Engineer: A leucine on the target lies where both contacting helices of our 83-residue minibinder meet it. The target is a head-tail connector protein from Clostridium.
Target: MELGELKPKLNIDYDDDDVDLQFYMDAAQAYIDKSVGEGYKTDDKLIKISELALQKLVSDMYNNKSAYISAQVKKDNIISTIFSLLGNATELVEE
Starting binder: SEAELMREILRHLVELAGEQLEKRPDEETAEDFIRVARLLRDAPPDAAGRVLRKALQRRYERARSKVSPELRRRIEKALREAQ

A model of the two together, with the target as the first chain:
Amino acid sequence: MELGELKPKLNIDYDDDDVDLQFYMDAAQAYIDKSVGEGYKTDDKLIKISELALQKLVSDMYNNKSAYISAQVKKDNIISTIFSLLGNATELVEE
Amino acid sequence: SEAELMREILRHLVELAGEQLEKRPDEETAEDFIRVARLLRDAPPDAAGRVLRKALQRRYERARSKVSPELRRRIEKALREAQ
């Protein structure tokens, strides 16, 4: 997902926070891949749910002005459930 | 909006959890299915939520014959609690 795709979903229409938003996107994406592996990237449905997780994580980090992703994941049952599903796609993760 | 994002996430989770349970009816996919049922239990009781709860029930019914009796008990408990 690109920043230009994310900003409309967050209703952000000016550029002042682009550096922060890009940083949050990169940090969240790296955290997802570290946590569940990259096997999900071969399945369009898993890619889609991973993009929704990214959108929610960046939204939360932006609203809180914080990049402390592990705390966000621990307290968000929806995000942690997405991560479990992504990890449980074992034929994708183990390869 | 945030509510729309949550509904979109939940819809995809129901589909994915159901597909994974049907393809691989084991402890890990059953636990994920139960997690999704609990997310729906804790979601606001509205029309969209009722549609998703019914969709999750139908996904379980498609997989049930492949699921062990032990896992059936756990999943069915979670589905009852989500009603």

Analyst: That is target L85. Binder helix 1 runs along the target's I49, L52 and I82, while helix 2 covers T81, S84 and N88. All structures and binding effects here are predicted, not measured. Each mutant is compared with the template, the best design so far.

Engineer: Would binder mutations I9→Y and A17→H, both in helix 1, outcompete the template?

Analyst: No, the mutant is predicted to lose badly, with no reliable placement on the target. I9 nestles among target L52, I78 and I82, where tyrosine may be too bulky. A17, which grazes L85, also grows, so either could be responsible.

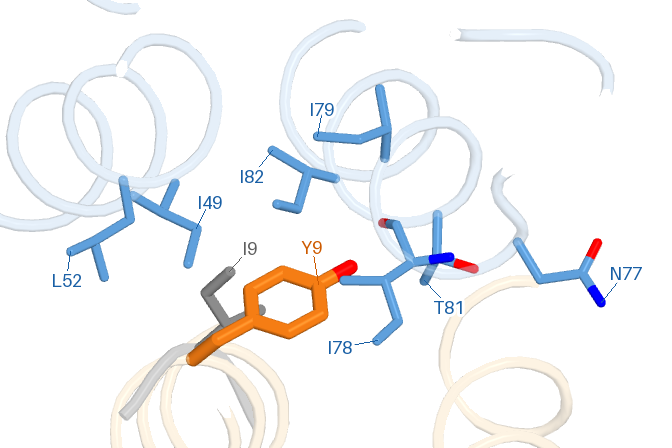
I9→Y laid onto the earlier pose near L52, I78 and I82, with the old side chain gray, the new one orange and target residues blue. Dashes in these pictures mark polar contacts in a single prediction; some don't hold up in repeat predictions, and the text doesn't count them.

Engineer: What do L13→F and, in helix 2, T29→Y do?

Analyst: Predicted binding falls sharply, again without a dependable pose. L13 sits against target I49, T81, I82 and L85, and T29 only brushes N88. One or both rings may crowd the interface.

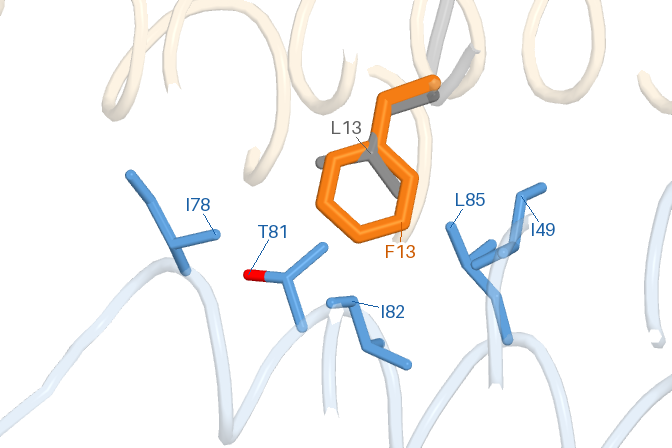
L13→F beside target I49, T81, I82 and L85.

Engineer: Which binds more tightly, the template or a mutant with I9→H, H12→I and D32→Q?

Analyst: The template, by a wide predicted margin; the mutant's placement is uncertain. Originally H12 rests on target K48, I49 and L52, and D32 hydrogen-bonds to S84 and N88. A polar ring may suit I9's oily surroundings poorly, but nothing isolates it.

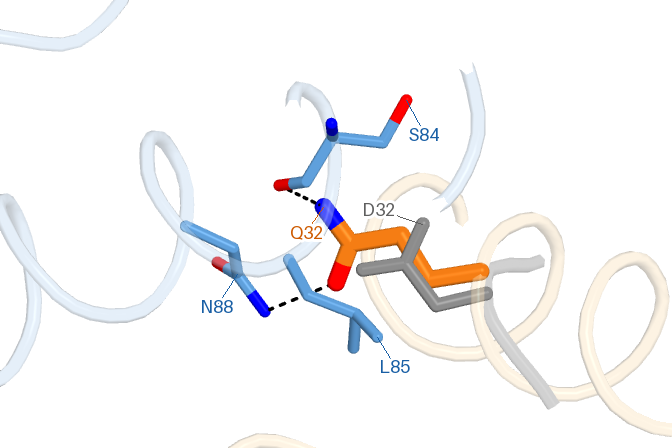
D32→Q beside target S84, L85 and N88.

Engineer: Is L16→M with D32→H better, worse or the same?

Analyst: Worse, as modelled. Methionine keeps leucine's contacts with target L46 and I49 and reaches L85 and L86. Histidine, however, lies against S84 and N88 without aspartate's hydrogen bonds, and binder E15 loses its salt bridge to K45. Those losses may outweigh the added packing.

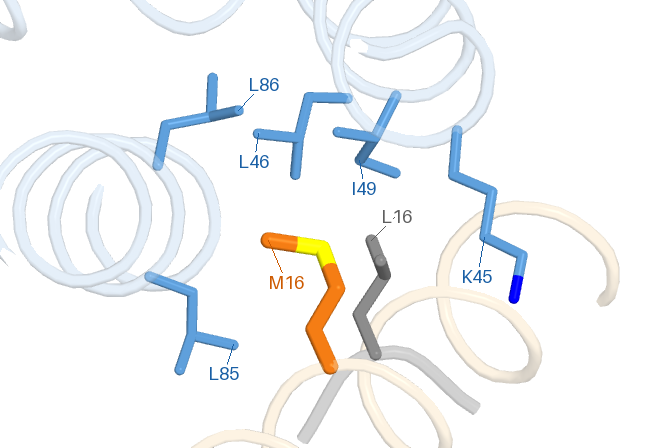
L16→M among target L46, I49, L85 and L86.

Engineer: Are R24→G and D32→M likely to gain or lose affinity?

Analyst: They are predicted to lose it. Glycine removes the binder loop's salt bridge to target E91. Methionine still covers S84 and L85 but cannot replace D32's hydrogen bonds, and binder E28 picking up N88 apparently doesn't compensate.

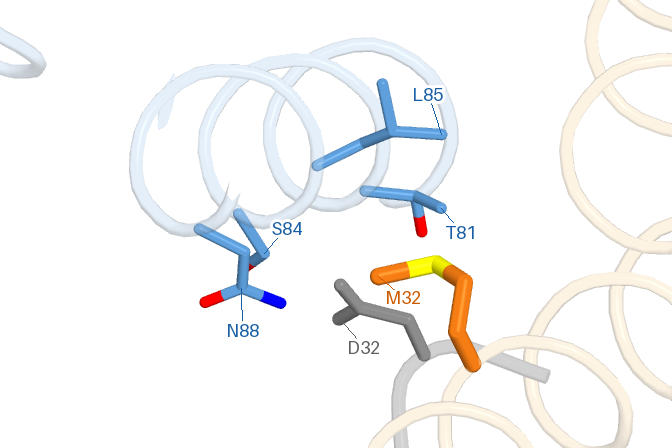
D32→M near target S84, L85 and N88.

Engineer: Is L13→A with D26→S and D32→E worth pursuing?

Analyst: No, computed binding is much worse. Alanine only skims target I49 and L85, leaving leucine's space largely empty. The longer glutamate keeps the hydrogen bond to S84 but misses N88. Loop position 26 stays clear of the target, so I suspect the other mutations.

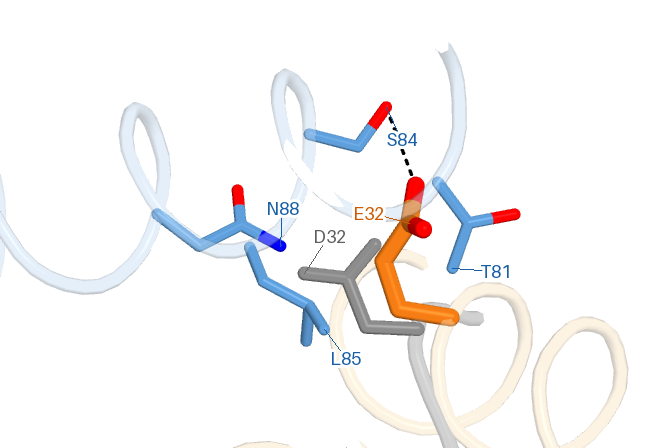
D32→E near target S84, L85 and N88.

Engineer: Would M6→E and H12→Q, in helix 1, beat the template?

Analyst: Yes, the prediction favors them. M6 lay against target K56 and I78; glutamate keeps I78 and forms a salt bridge with the lysine. Q12 retains K48 and I49 but leaves L52. The charge pairing is a plausible cause, though not tested alone. Both mutations enter the template.

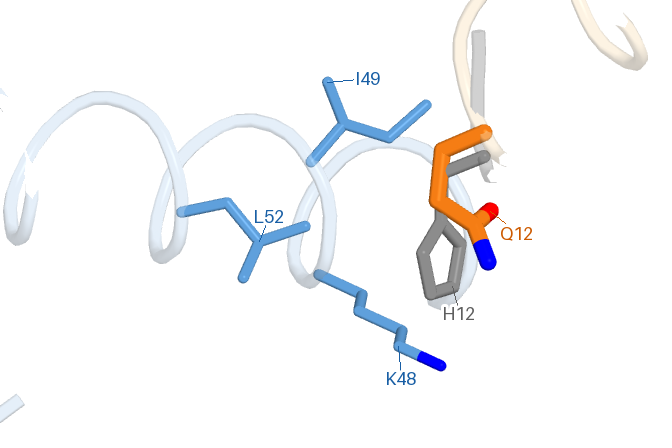
H12→Q beside target K48, I49 and L52.

Engineer: How do E8→D and Q20→N affect binding strength?

Analyst: It is predicted to stay about level. The shorter D8 gives up the salt bridge to target K48 and scarcely reaches L52. Q20 touched A89, whereas asparagine adds L92 and a hydrogen bond to the L85 backbone. These may cancel, and the template stays.

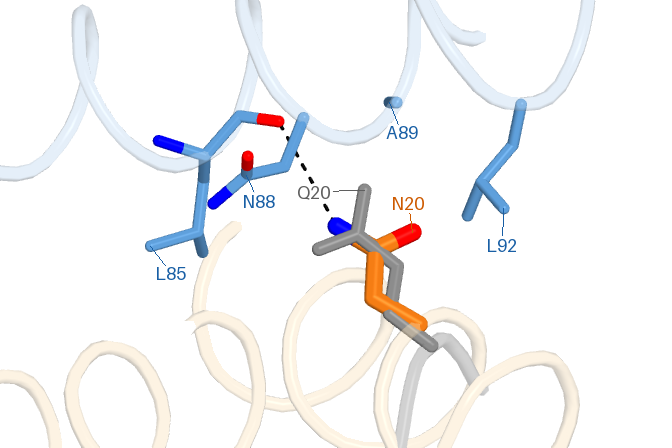
Q20→N near target L85, A89 and L92.

Engineer: Compare Q20→L plus E28→K with the template. Which is tighter?

Analyst: The mutant, in the predictions. Leucine extends position 20's contact from target A89 to L85, a good match for nonpolar surface. In helix 2, E28 sat near the like-charged target E91, and lysine turns that into a salt bridge. Binder R24 also pairs with E95. Either mutation could help, and both carry forward.

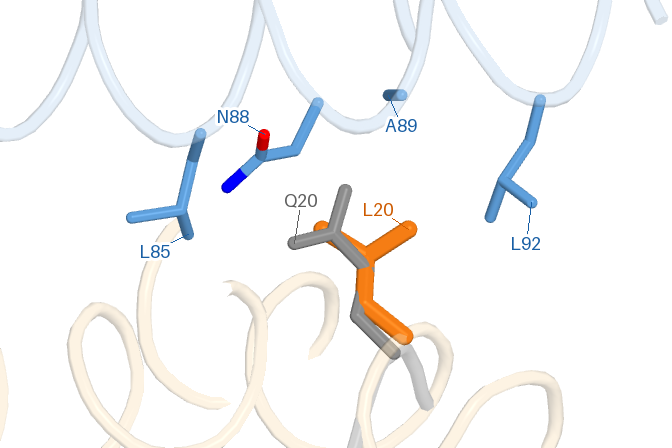
Q20→L near target L85, N88 and A89.

Engineer: Are R11→E, D32→N and P44→M together better, worse or the same?

Analyst: Better, as computed. Asparagine matches aspartate's size and keeps the hydrogen bonds to target S84 and N88, without the charge. Binder R35 gains hydrogen bonds to S80, and L20 reaches N88. Positions 11 and 44 make no lasting target contact before or after, so the credit is unclear. All three join the template.

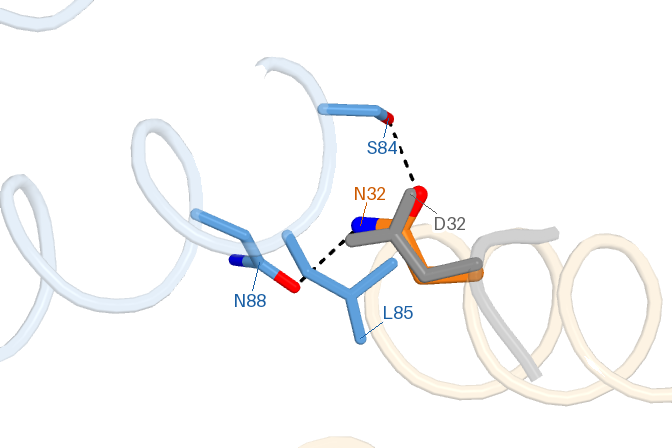
D32→N beside target S84, L85 and N88.

Engineer: Should I9→M with L13→D gain or lose affinity?

Analyst: Neither; predicted affinity roughly holds, and the template stays. Flexible, nonpolar methionine keeps isoleucine's contacts with target L52, K56, I78 and I82. Aspartate retains L85 but loses T81 and I82. A charge here would ordinarily be costly, and the contacts don't explain the tolerance.

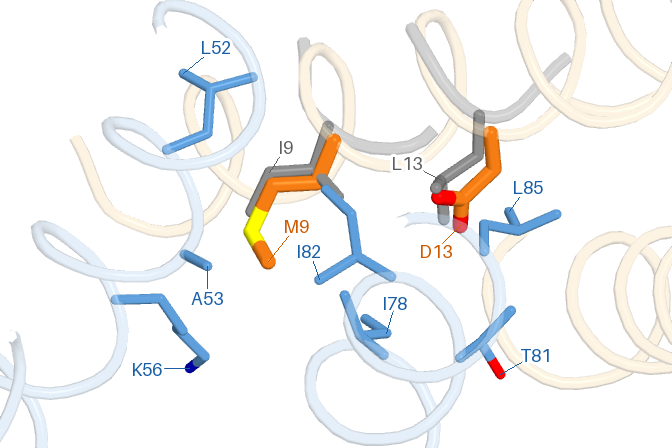
I9→M and L13→D near target L52, I78, I82 and L85.

Engineer: Are L20→N and T29→N worth pursuing?

Analyst: No, modelled binding is far weaker. N20 keeps target A89 but trades N88 for L92. N29 now hydrogen-bonds to N88, while binder N32 loses that bond. Asparagine at 20 was tolerated when it replaced glutamine, so the cost may lie in giving up leucine or disturbing N32.

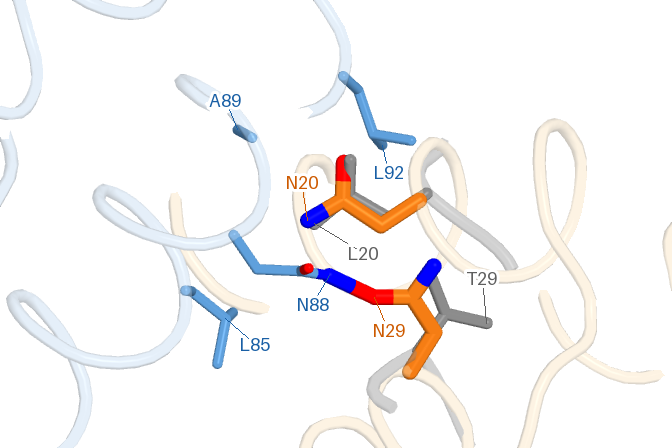
L20→N and T29→N around target N88, A89 and L92.

Engineer: Would L5→F with T29→V outcompete the template?

Analyst: Probably not; the predictions are evenly matched. Near the start of helix 1, phenylalanine keeps target Q55 and K56 and adds L52, but binder E2 loses its salt bridge to K56. Valine, like threonine, hardly meets N88. Neither mutation is kept.

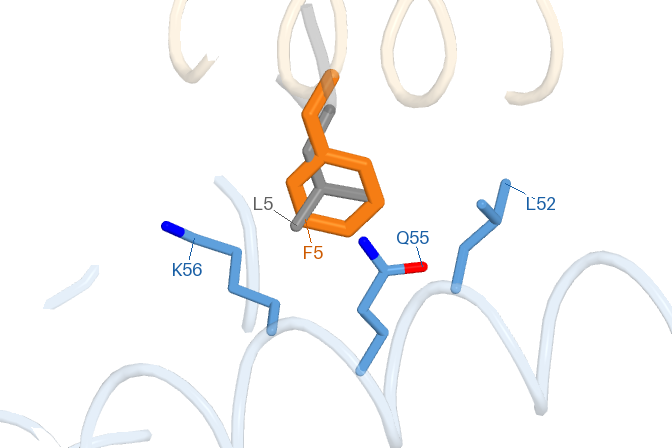
L5→F beside target L52, Q55 and K56.

Engineer: What is the impact of L20→S and T29→P?

Analyst: Predicted binding drops steeply, and no trustworthy pose emerges. Serine is probably too small to cover target N88 and A89 as leucine does, and proline could distort helix 2.

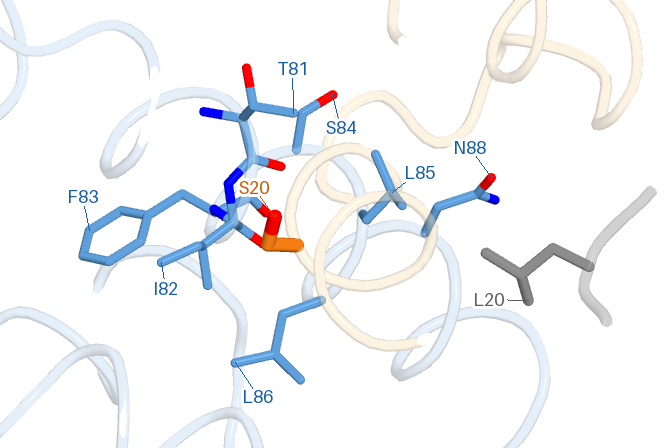
L20→S laid onto the earlier pose near target S84, L85 and N88.

Engineer: Which is tighter, the template or I9→T with L16→F and L20→Q?

Analyst: The template is predicted to be much tighter. The smaller, polar T9 loses target K56 and I82, and Q20 makes no sustained contact. F16 keeps leucine's partners, L46, I49 and L85. Binder E2 and E6 both lose their salt bridges to K56, suggesting helix 1 sits less snugly.

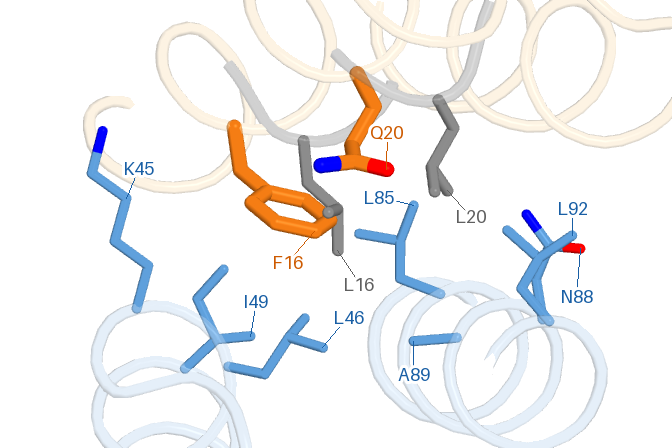
L16→F and L20→Q near target L46, I49, L85 and A89.

Engineer: Is L20→M with R24→W better, worse or the same?

Analyst: Worse, by prediction. Methionine preserves the contacts with target N88 and A89. Tryptophan keeps arginine's contact with L92 but cannot form its salt bridge to E95. The E2 link to K56 and N32 bond to N88 also go, so lost polar pairing is a reasonable explanation.

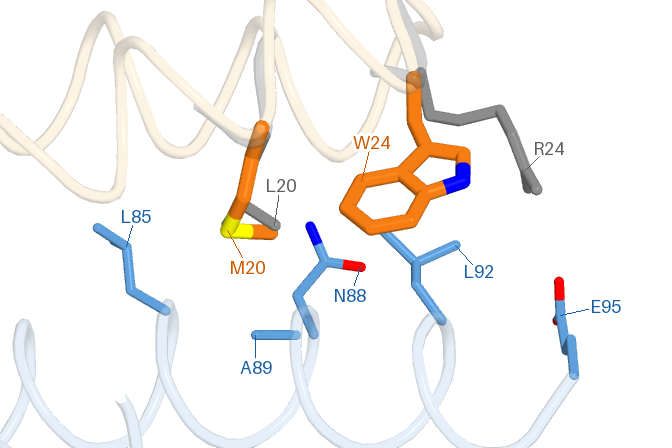
L20→M and R24→W near target N88, A89, L92 and E95.

Engineer: Do L5→F, L16→A and L39→A gain or lose affinity?

Analyst: A large loss is expected. A16 keeps target L85 but leaves L46 and I49, and A39 in helix 2 no longer reaches N77, I78 or T81. F5 adds L52, as it did in an evenly matched mutant, so the lost leucine packing is the likelier cause.

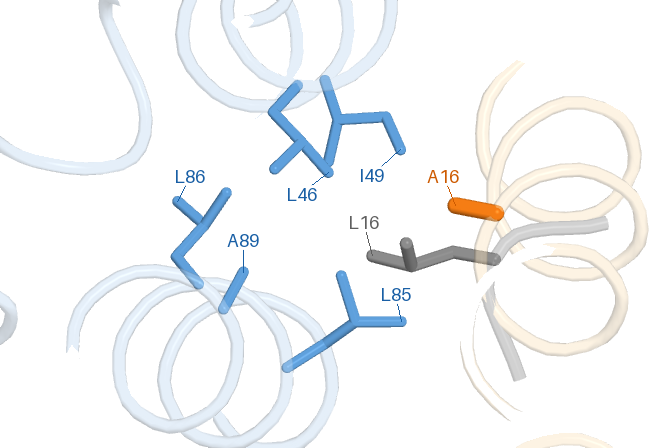
L16→A near target L46, I49 and L85.

Engineer: Is L5→M with L16→M and L20→Y worth pursuing?

Analyst: No, it is predicted to bind far worse. M5 keeps target Q55 and K56, M16 trades L85 for K45, and Y20 trades N88 for L92. Binder N32 loses its bond to N88, and V36 leaves L85. The longer side chains may unsettle the fit around L85.

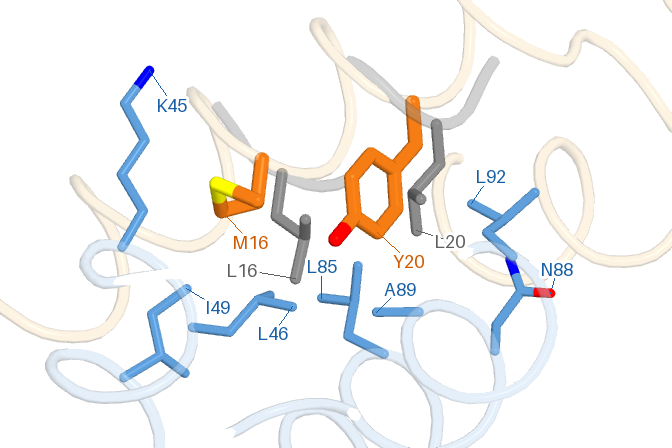
L16→M and L20→Y near target K45, L85, A89 and L92.

Engineer: Which design comes out best?

Analyst: The one carrying M6→E, R11→E, H12→Q, Q20→L, E28→K, D32→N and P44→M. It is predicted to bind far better than the start, with a confidently modelled interface.
Final binder: SEAELEREILEQLVELAGELLEKRPDEKTAENFIRVARLLRDAMPDAAGRVLRKALQRRYERARSKVSPELRRRIEKALREAQ

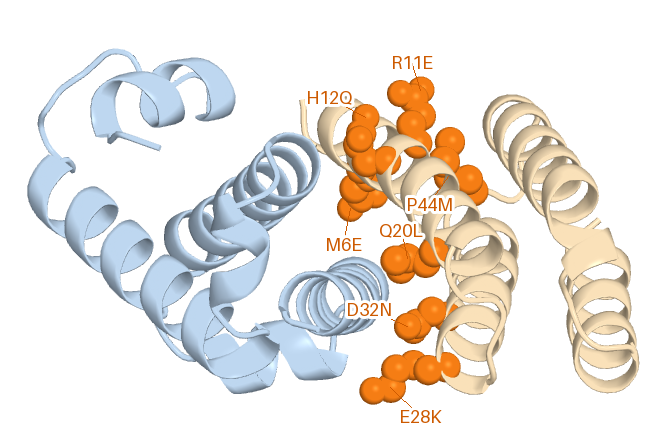
The final complex, with the target pale blue, the binder pale orange and side chains that differ from the start as orange spheres.

Engineer: So what does this target want from a binder?

Analyst: The predictions favor medium-sized nonpolar side chains at binder positions 9, 16, 20 and 39, covering target L46, I49, L52, I78, I82 and A89. Leucine at 13 completes the packing on L85, although aspartate was tolerated alongside M9. Position 32 favors a short hydrogen-bonding residue, such as asparagine, that reaches both S84 and N88, with R35 engaging S80 nearby. At the edges, they favor binder acids at 6 and 19 facing target K56 and K45, and bases at 24 and 28 facing E95 and E91.

They disfavor rings at 9, 13 or 20, alanine at 13, 16 or 39, longer side chains at 32, and giving up L20 or R24. Every mutation came with others, so these preferences are inferred from combinations.